# Shaping a nanobody interface against FlgN

The starting design is a 112-residue nanobody (VHH) that sits against a largely helical surface of FlgN from Candidatus Kryptonia.

Target sequence: MESAKAKELLLEFKDKLKLFKSIAKEKQTAIIEFDHDRLEDIIGQEELLLEEISELEKKFISDFGRNNLKTLIEDNVELKMLRTDLEREIEEIKKLSAENKYLISHSLVFVRKLIELYGGENKINVKV

Starting nanobody: EVQLVESGGGLVQAGGSLRLSCVASGIIISKNIIAWYRQPPGNERDWVATILGRVTVYADSVKGRFTVSRDNAKNTLYLQMNSLEPEDTATYYCWDSKNNIWGQGTLVTVSS

In silico complex, binder last:
């Protein structure tokens, strides 16, 4: 009973993480293409999905507690397989997020240097 | 109370087109993250496309062939599938991320 409930929550995590990864890939494309309208919309999707993931994590901790959840997973082969899947998704997401942050930061620095060379006013939205 | 119902699946020849529908009740589809997934026979569910607001994102395997659209008055999401290939054979589901609700699915079979 406790394992079946944990399985359902881990599967929901997996679905949300896979979706977040897909959105992070599209974010990267929008950054590279300088598609600011699309990037703004994607950031909105990311924010909503992160709220959903955060609420799911709170539910996990509320339902099982941190220590009990760790023990429950270690004692169940199916749950260990799901944890491994989640860890892989999280690592891929971390890599994509770091790449996106780097690309945004370097794009802003480059544009600021061009503005310094030719203008002096920053009219570009640096929030992107 | 949240319910998603897919329809429009069927048998189609390679190169053909189909339009799938996902009718929602209990939510307003324009305000939620809604996704299309598919499950090929004997395989895991694969992500196809996601819509929120004006943004739609597609899996690489379907870009240029599939288009998502929405009719807010009918609270309905559509998946227009063109240039279908046998590898597109799957049960197609819509998913509401916030409530973690899946539709029952609609089967698409693409023959060679």
């Amino acid at each position: 009973m406790e394992s079946a409930k944990a399985k359902e929550l881990l599967l929901e995590f997996k679905d949300k993480l896979k979706l977040f990864k897909s959105i992070a890939k599209e974010k990267q494309t929008a950054i590279i293409e300088f598609d600011h309208d699309r990037l703004e919309d994607i950031i909105g999707q990311e924010e909503l999905l992160l709220e959903e993931i955060s609420e799911l994590e709170k539910k996990f901790i509320s339902d099982f507690g941190r220590n009990n959840l760790k023990t429950l997973i270690e004692d169940n082969v199916e749950l260990k397989m799901l944890r491994t899947d989640l860890e892989r998704e999280i690592e891929e997401i971390k890599k994509l997020s770091a790449e996106n942050k780097y690309l945004i930061s370097h794009s802003l620095v480059f544009v600021r240097k061009l503005i310094e060379l030719y203008g002096g006013e920053n009219k570009i939205n640096v929030k992107v | 109370e949240v319910q998603l119902v897919e329809s429009g699946g069927g048998l189609v020849q390679a190169g053909g087109s189909l339009r799938l529908s996902c009718v929602a009740s209990g939510i307003i589809i324009s305000k939620n993250i809604i996704a299309w997934y598919r499950q090929p026979p004997g395989n895991e569910r694969d992500w196809v496309a996601t819509i929120l607001g004006r943004v739609t994102v597609y899996a690489d395997s379907v870009k240029g062939r599939f288009t998502v659209s929405r009719d807010n008055a009918k609270n309905t999401l559509y998946l227009q599938m063109n240039s279908l290939e046998p590898e597109d054979t799957a049960t197609y589901y819509c998913w509401d991320s916030k409530n973690n609700i899946w539709g029952q699915g609609t089967l698409v079979t693409v023959s060679s």

Residues are numbered sequentially along each chain, without an antibody numbering scheme. The binder's CDR3 lays W95 across target D15, K16 and L19, while framework W47 covers target L19 and S22. I33 of CDR1 rests on target L48 and L49, and CDR2 reaches target D41 and Q45. However plausible, the structures and binding effects described here are computed predictions, not measurements.

## 1. V57->S

The predicted outcome of V57->S for engagement of FlgN is a loss, so the starting design remains the baseline. Valine leans against target E26, whereas serine finds no lasting partner, probably because it offers less surface for packing.

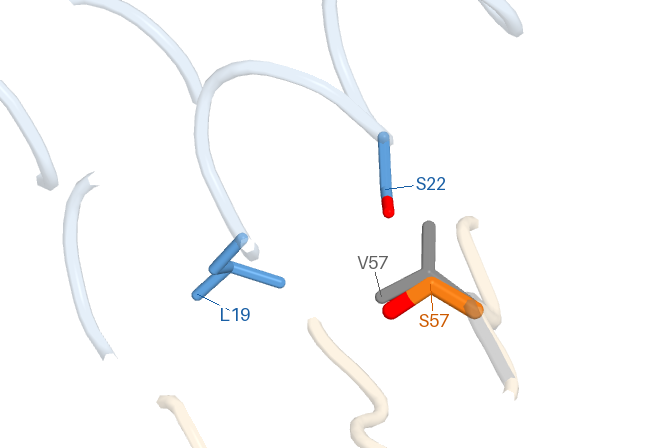
V57->S near target L19 and S22, with the old binder laid onto the new pose, the old side chain gray, the new one orange and target residues blue. Each close-up shows one of several predicted models, with close polar atoms joined by dashes; the discussion ignores those that don't recur across predictions.

## 2. V55->G

With V55->G included, the binder is expected to outbind the baseline, and the mutation is kept. Valine lies against target D41 and Q45, while glycine only grazes D41. The pose shifts, giving up some contact with target L48 and L49 but engaging the framework: binder Y37 hydrogen-bonds to the backbone of target D15, and binder R45 gains a salt bridge to D15 and a backbone hydrogen bond with target K18. This reseating may supply the benefit.

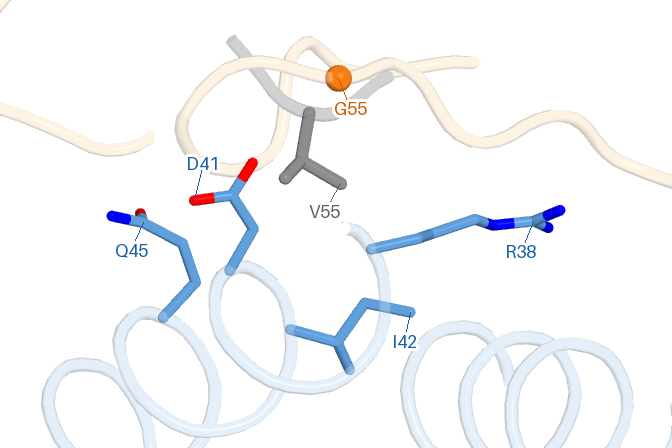
V55->G with target R38, D41, I42 and Q45.

## 3. G55->K

With G55->K, predicted affinity falls sharply. Lysine presses against target D41, which glycine only brushes, but forms no salt bridge. Binder L52 loses target I23 and I42, suggesting that the long side chain unsettles the loop.

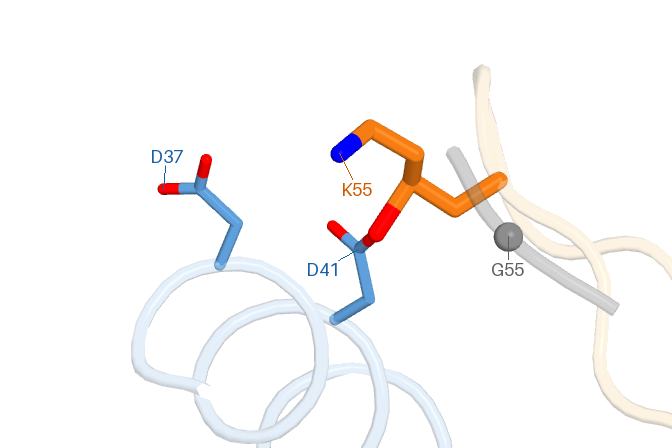
G55->K with target D37 and D41.

## 4. K98->Q

The computed outcome of K98->Q is a loss of binding. Lysine skims target K16 and E52, and glutamine gains a backbone hydrogen bond with E52. Removing a positive charge near this acidic residue may outweigh the new bond.

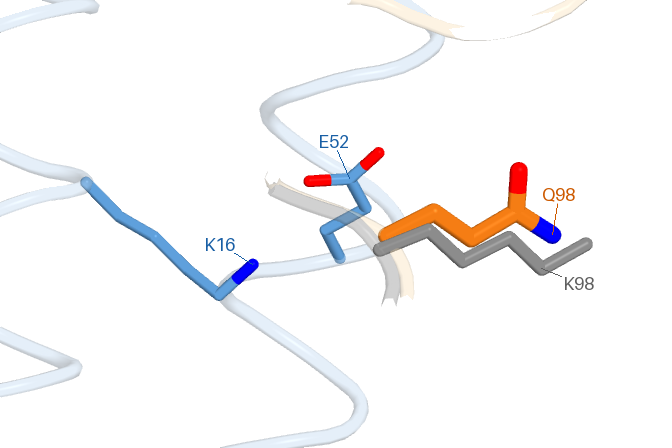
K98->Q with target K16 and E52.

## 5. I34->M and G55->V

As long as I34->M and G55->V are included, the binder is predicted to underperform the baseline. Neither residue at position 34 engages FlgN steadily. Valine meets target D41, I42 and Q45, but the framework hydrogen bonds gained in trial 2 disappear. That trial implicates valine, while the effect of methionine remains unresolved.

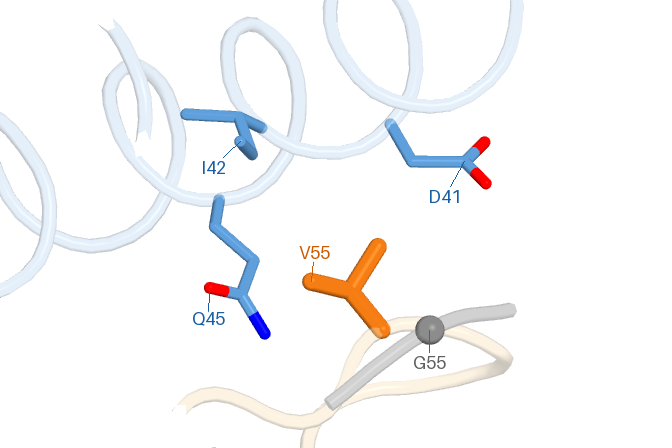
G55->V with target D41, I42 and Q45.

## 6. L52->F and G53->L

With L52->F and G53->L, affinity is expected to decrease. Phenylalanine keeps target I23 and Q45 but loses I42. The new leucine settles against target D41, and binder R54 loses its salt bridge there. Crowding is plausible, though neither mutation can be blamed alone.

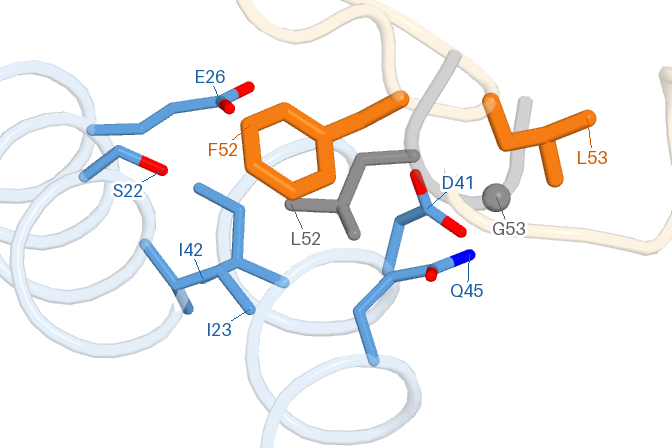
L52->F and G53->L with target I23, D41, I42 and Q45.

## 7. R54->H

The modelled outcome of R54->H is weaker engagement. Arginine holds target D41 through packing, a salt bridge and a backbone hydrogen bond. Histidine, shorter and mostly neutral, hardly reaches it, which probably matters in this pose.

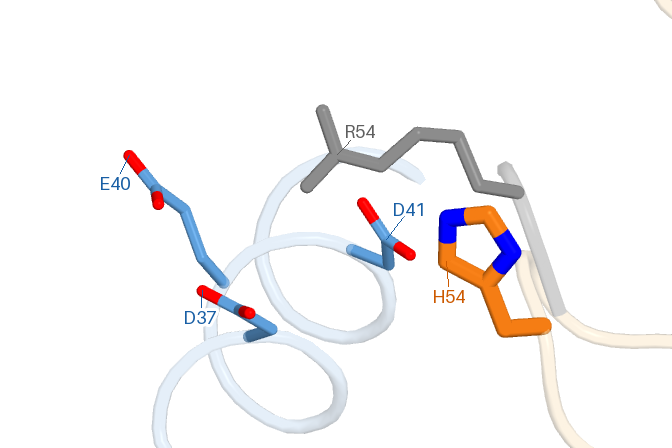
R54->H with target D37, E40 and D41.

## 8. N32->S

A binder carrying N32->S is predicted to fall short of the baseline. Neither residue has a stable partner on FlgN, so direct contacts do not explain the result. Backbone hydrogen bonds with target K18 and D41 vanish elsewhere, hinting at an indirect effect.

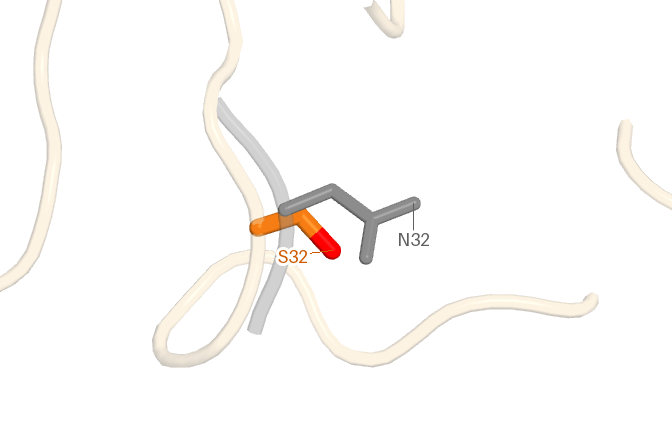
N32->S, with no target residue near enough to draw.

## 9. G55->T

With G55->T, computed affinity stays about the same, and glycine is retained. Threonine adds contact with target R38 and I42 and a hydrogen bond to D41, while binder L52 loses I42. Its hydroxyl may explain why it is tolerated better than the similarly sized valine.

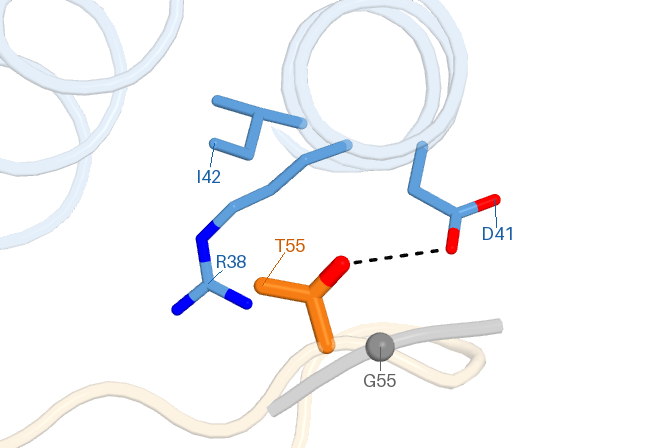
G55->T with target R38, D41 and I42.

## 10. L52->K

The predicted outcome of L52->K is a loss of binding. Leucine touches target I23, I42 and Q45; in a shifted pose, lysine lies along Q45 and L48. Framework links to target K14, D15 and K18 break, and the new contacts apparently do not compensate.

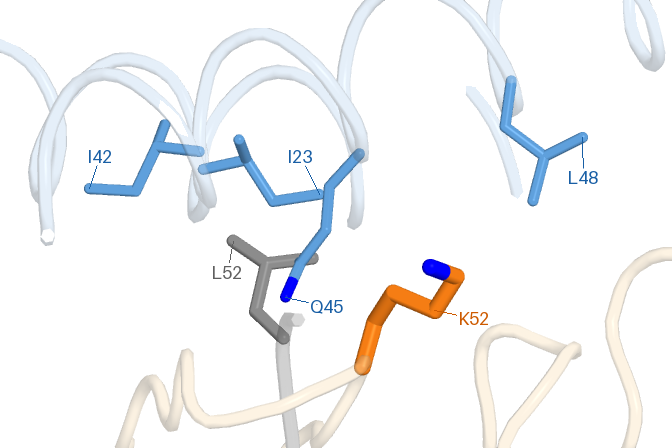
L52->K with target I23, I42, Q45 and L48.

## 11. L52->D and R54->K

With L52->D and R54->K included, the binder is expected to outbind the baseline, and both are carried forward. Position 52 trades target I23 and I42 for L48 while keeping Q45, and position 54 lets go of target D41.

The pose shifts, and framework links to target K14 and D15 break. In exchange, binder I33 gains target L48 and L49, and binder W47 gains target E26. This packing may explain why the D41 salt bridge becomes dispensable, but the two mutations' contributions cannot be separated.

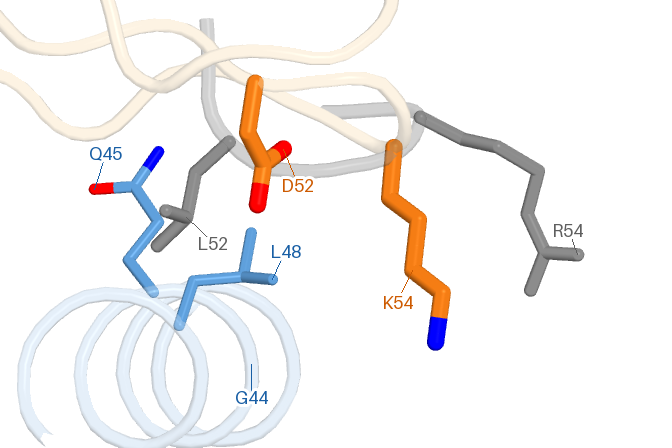
L52->D and R54->K with target G44, Q45 and L48, the old binder laid onto the new pose.

## 12. T56->H

With T56->H, predicted affinity essentially stays put, and the baseline stands. Both residues only skirt target D41 and Q45, consistent with a peripheral position.

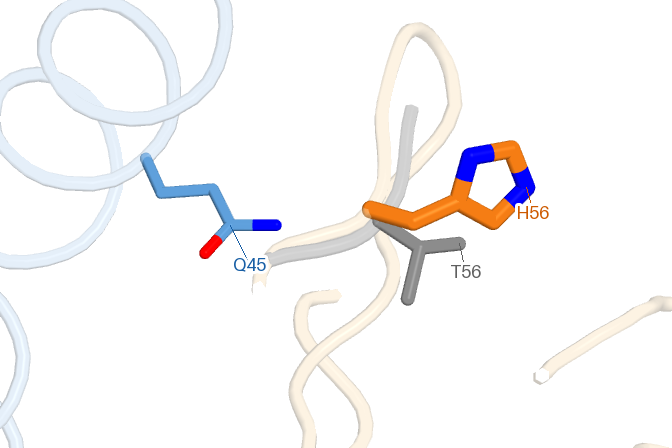
T56->H with target Q45.

## 13. V57->L and A59->P

The computed outcome of V57->L and A59->P is no appreciable change in engagement, and neither is kept. Leucine adds target I23 to valine's contacts with D41, I42 and Q45, while proline, like alanine, grazes target E26. The extra contact brings no evident net benefit.

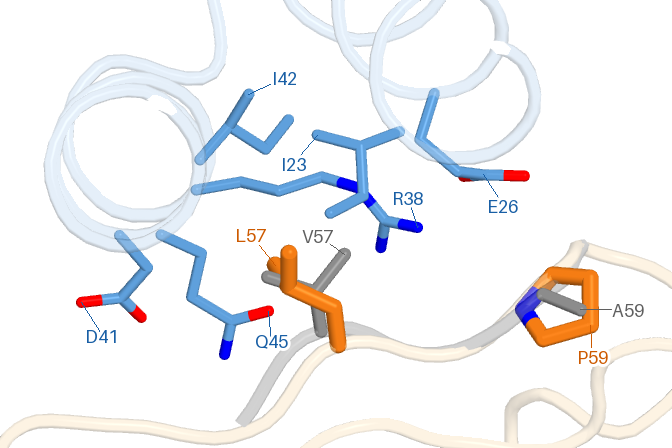
V57->L and A59->P with target I23, E26, R38, D41, I42 and Q45.

## 14. W95->K

As long as W95->K is included, the binder is predicted to fall far below the baseline. Tryptophan spans target D15, K16 and L19, whereas lysine keeps only a glancing contact with D15. A flexible, charged chain seems unable to replace the broad aromatic ring.

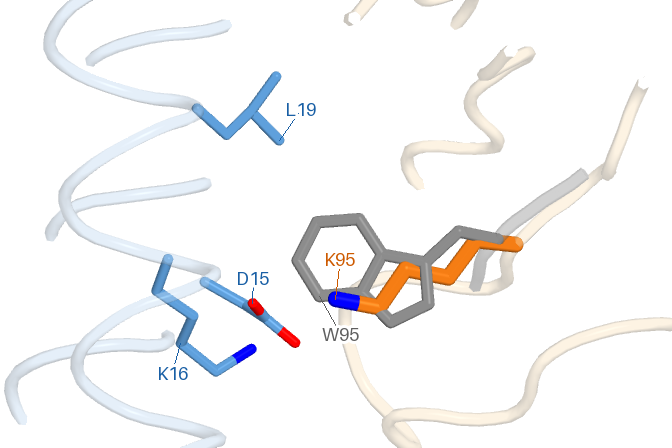
W95->K with target D15, K16 and L19.

## 15. T50->S, T56->H, Y58->E and A59->H

With T50->S, T56->H, Y58->E and A59->H, affinity is expected to increase, and all four enter the baseline. Serine keeps threonine's backbone hydrogen bond with target Q45 and exchanges packing for a further hydrogen bond. Glutamate preserves tyrosine's backbone bond with target R38 and may complement its charge. Both histidines remain marginal contacts, while binder W47 gains target I23. No single mutation can be credited, although T56->H alone is neutral in trial 12.

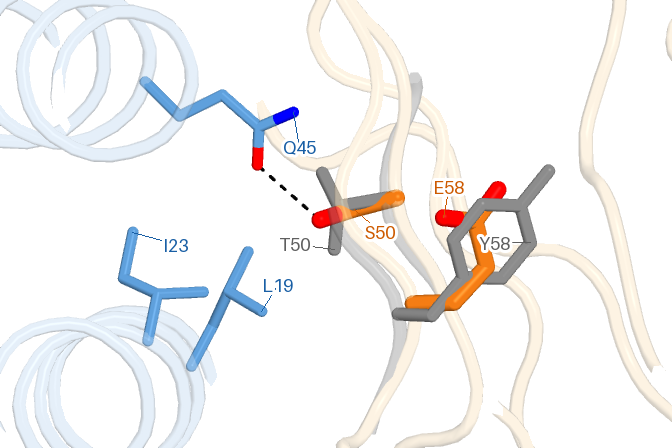
T50->S and Y58->E with target L19, I23 and Q45.

## 16. D52->S, K54->N, G55->F and W95->D

The predicted outcome of D52->S, K54->N, G55->F and W95->D is a large loss of binding. Serine loosens contact with target Q45 and L48, asparagine stays at the fringe of D41, and phenylalanine gains packing against D41 and G44. Aspartate abandons the target patch that tryptophan covers. Trial 14 makes this a likely cause, though it is not isolated here.

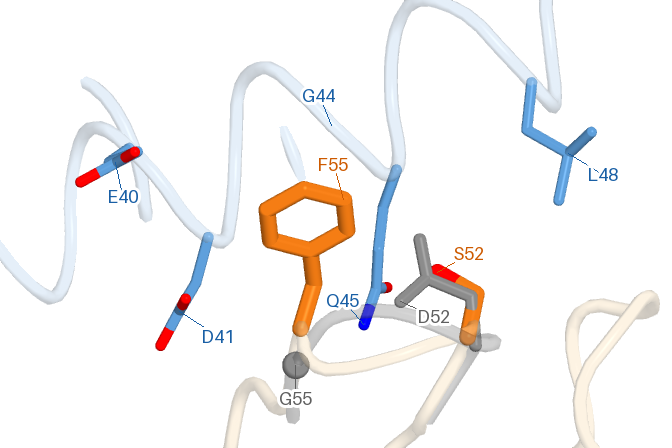
G55->F and D52->S with target E40, D41, G44, Q45 and L48.

## 17. I33->Q

With I33->Q, modelled affinity drops steeply. Glutamine keeps target Q45 but loses L48 and L49, presumably because its polar amide suits these leucines poorly. New contacts from binder D60 to target T29 and R38 do not make up the difference.

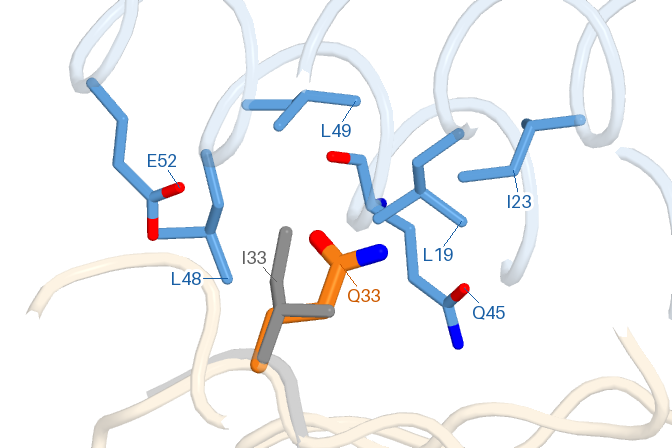
I33->Q with target residues including Q45, L48 and L49.

## The resulting design and what FlgN favors

The best design comes from trial 15 and is predicted to bind far better than the start, with a confidently modelled interface. It carries T50->S, L52->D, R54->K, V55->G, T56->H, Y58->E and A59->H.

Final nanobody: EVQLVESGGGLVQAGGSLRLSCVASGIIISKNIIAWYRQPPGNERDWVASIDGKGHVEHDSVKGRFTVSRDNAKNTLYLQMNSLEPEDTATYYCWDSKNNIWGQGTLVTVSS

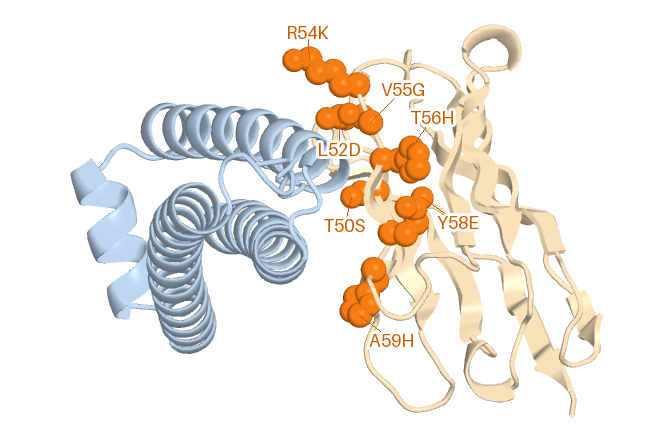
The final complex, with FlgN pale blue, the binder pale orange and side chains that differ from the start as orange spheres.

The predictions favor two hydrophobic anchors on the binder: aromatic W95 over target D15, K16 and L19, and aliphatic I33 against target L48 and L49. Framework W47, never mutated here, adds packing from target L19 to E26. In CDR2, they favor glycine or threonine at 55, valine or leucine at 57, and D52 together with K54. The preferred combination also places binder S50 at target Q45 and binder E58 at target R38.

The predictions argue against polar or charged replacements for the anchors, lysine or valine at binder position 55, serine at 32 or 57, and glutamine at 98. Because CDR2 mutations can reseat the whole nanobody, preferences in that loop may hold only for the pose in which they appear.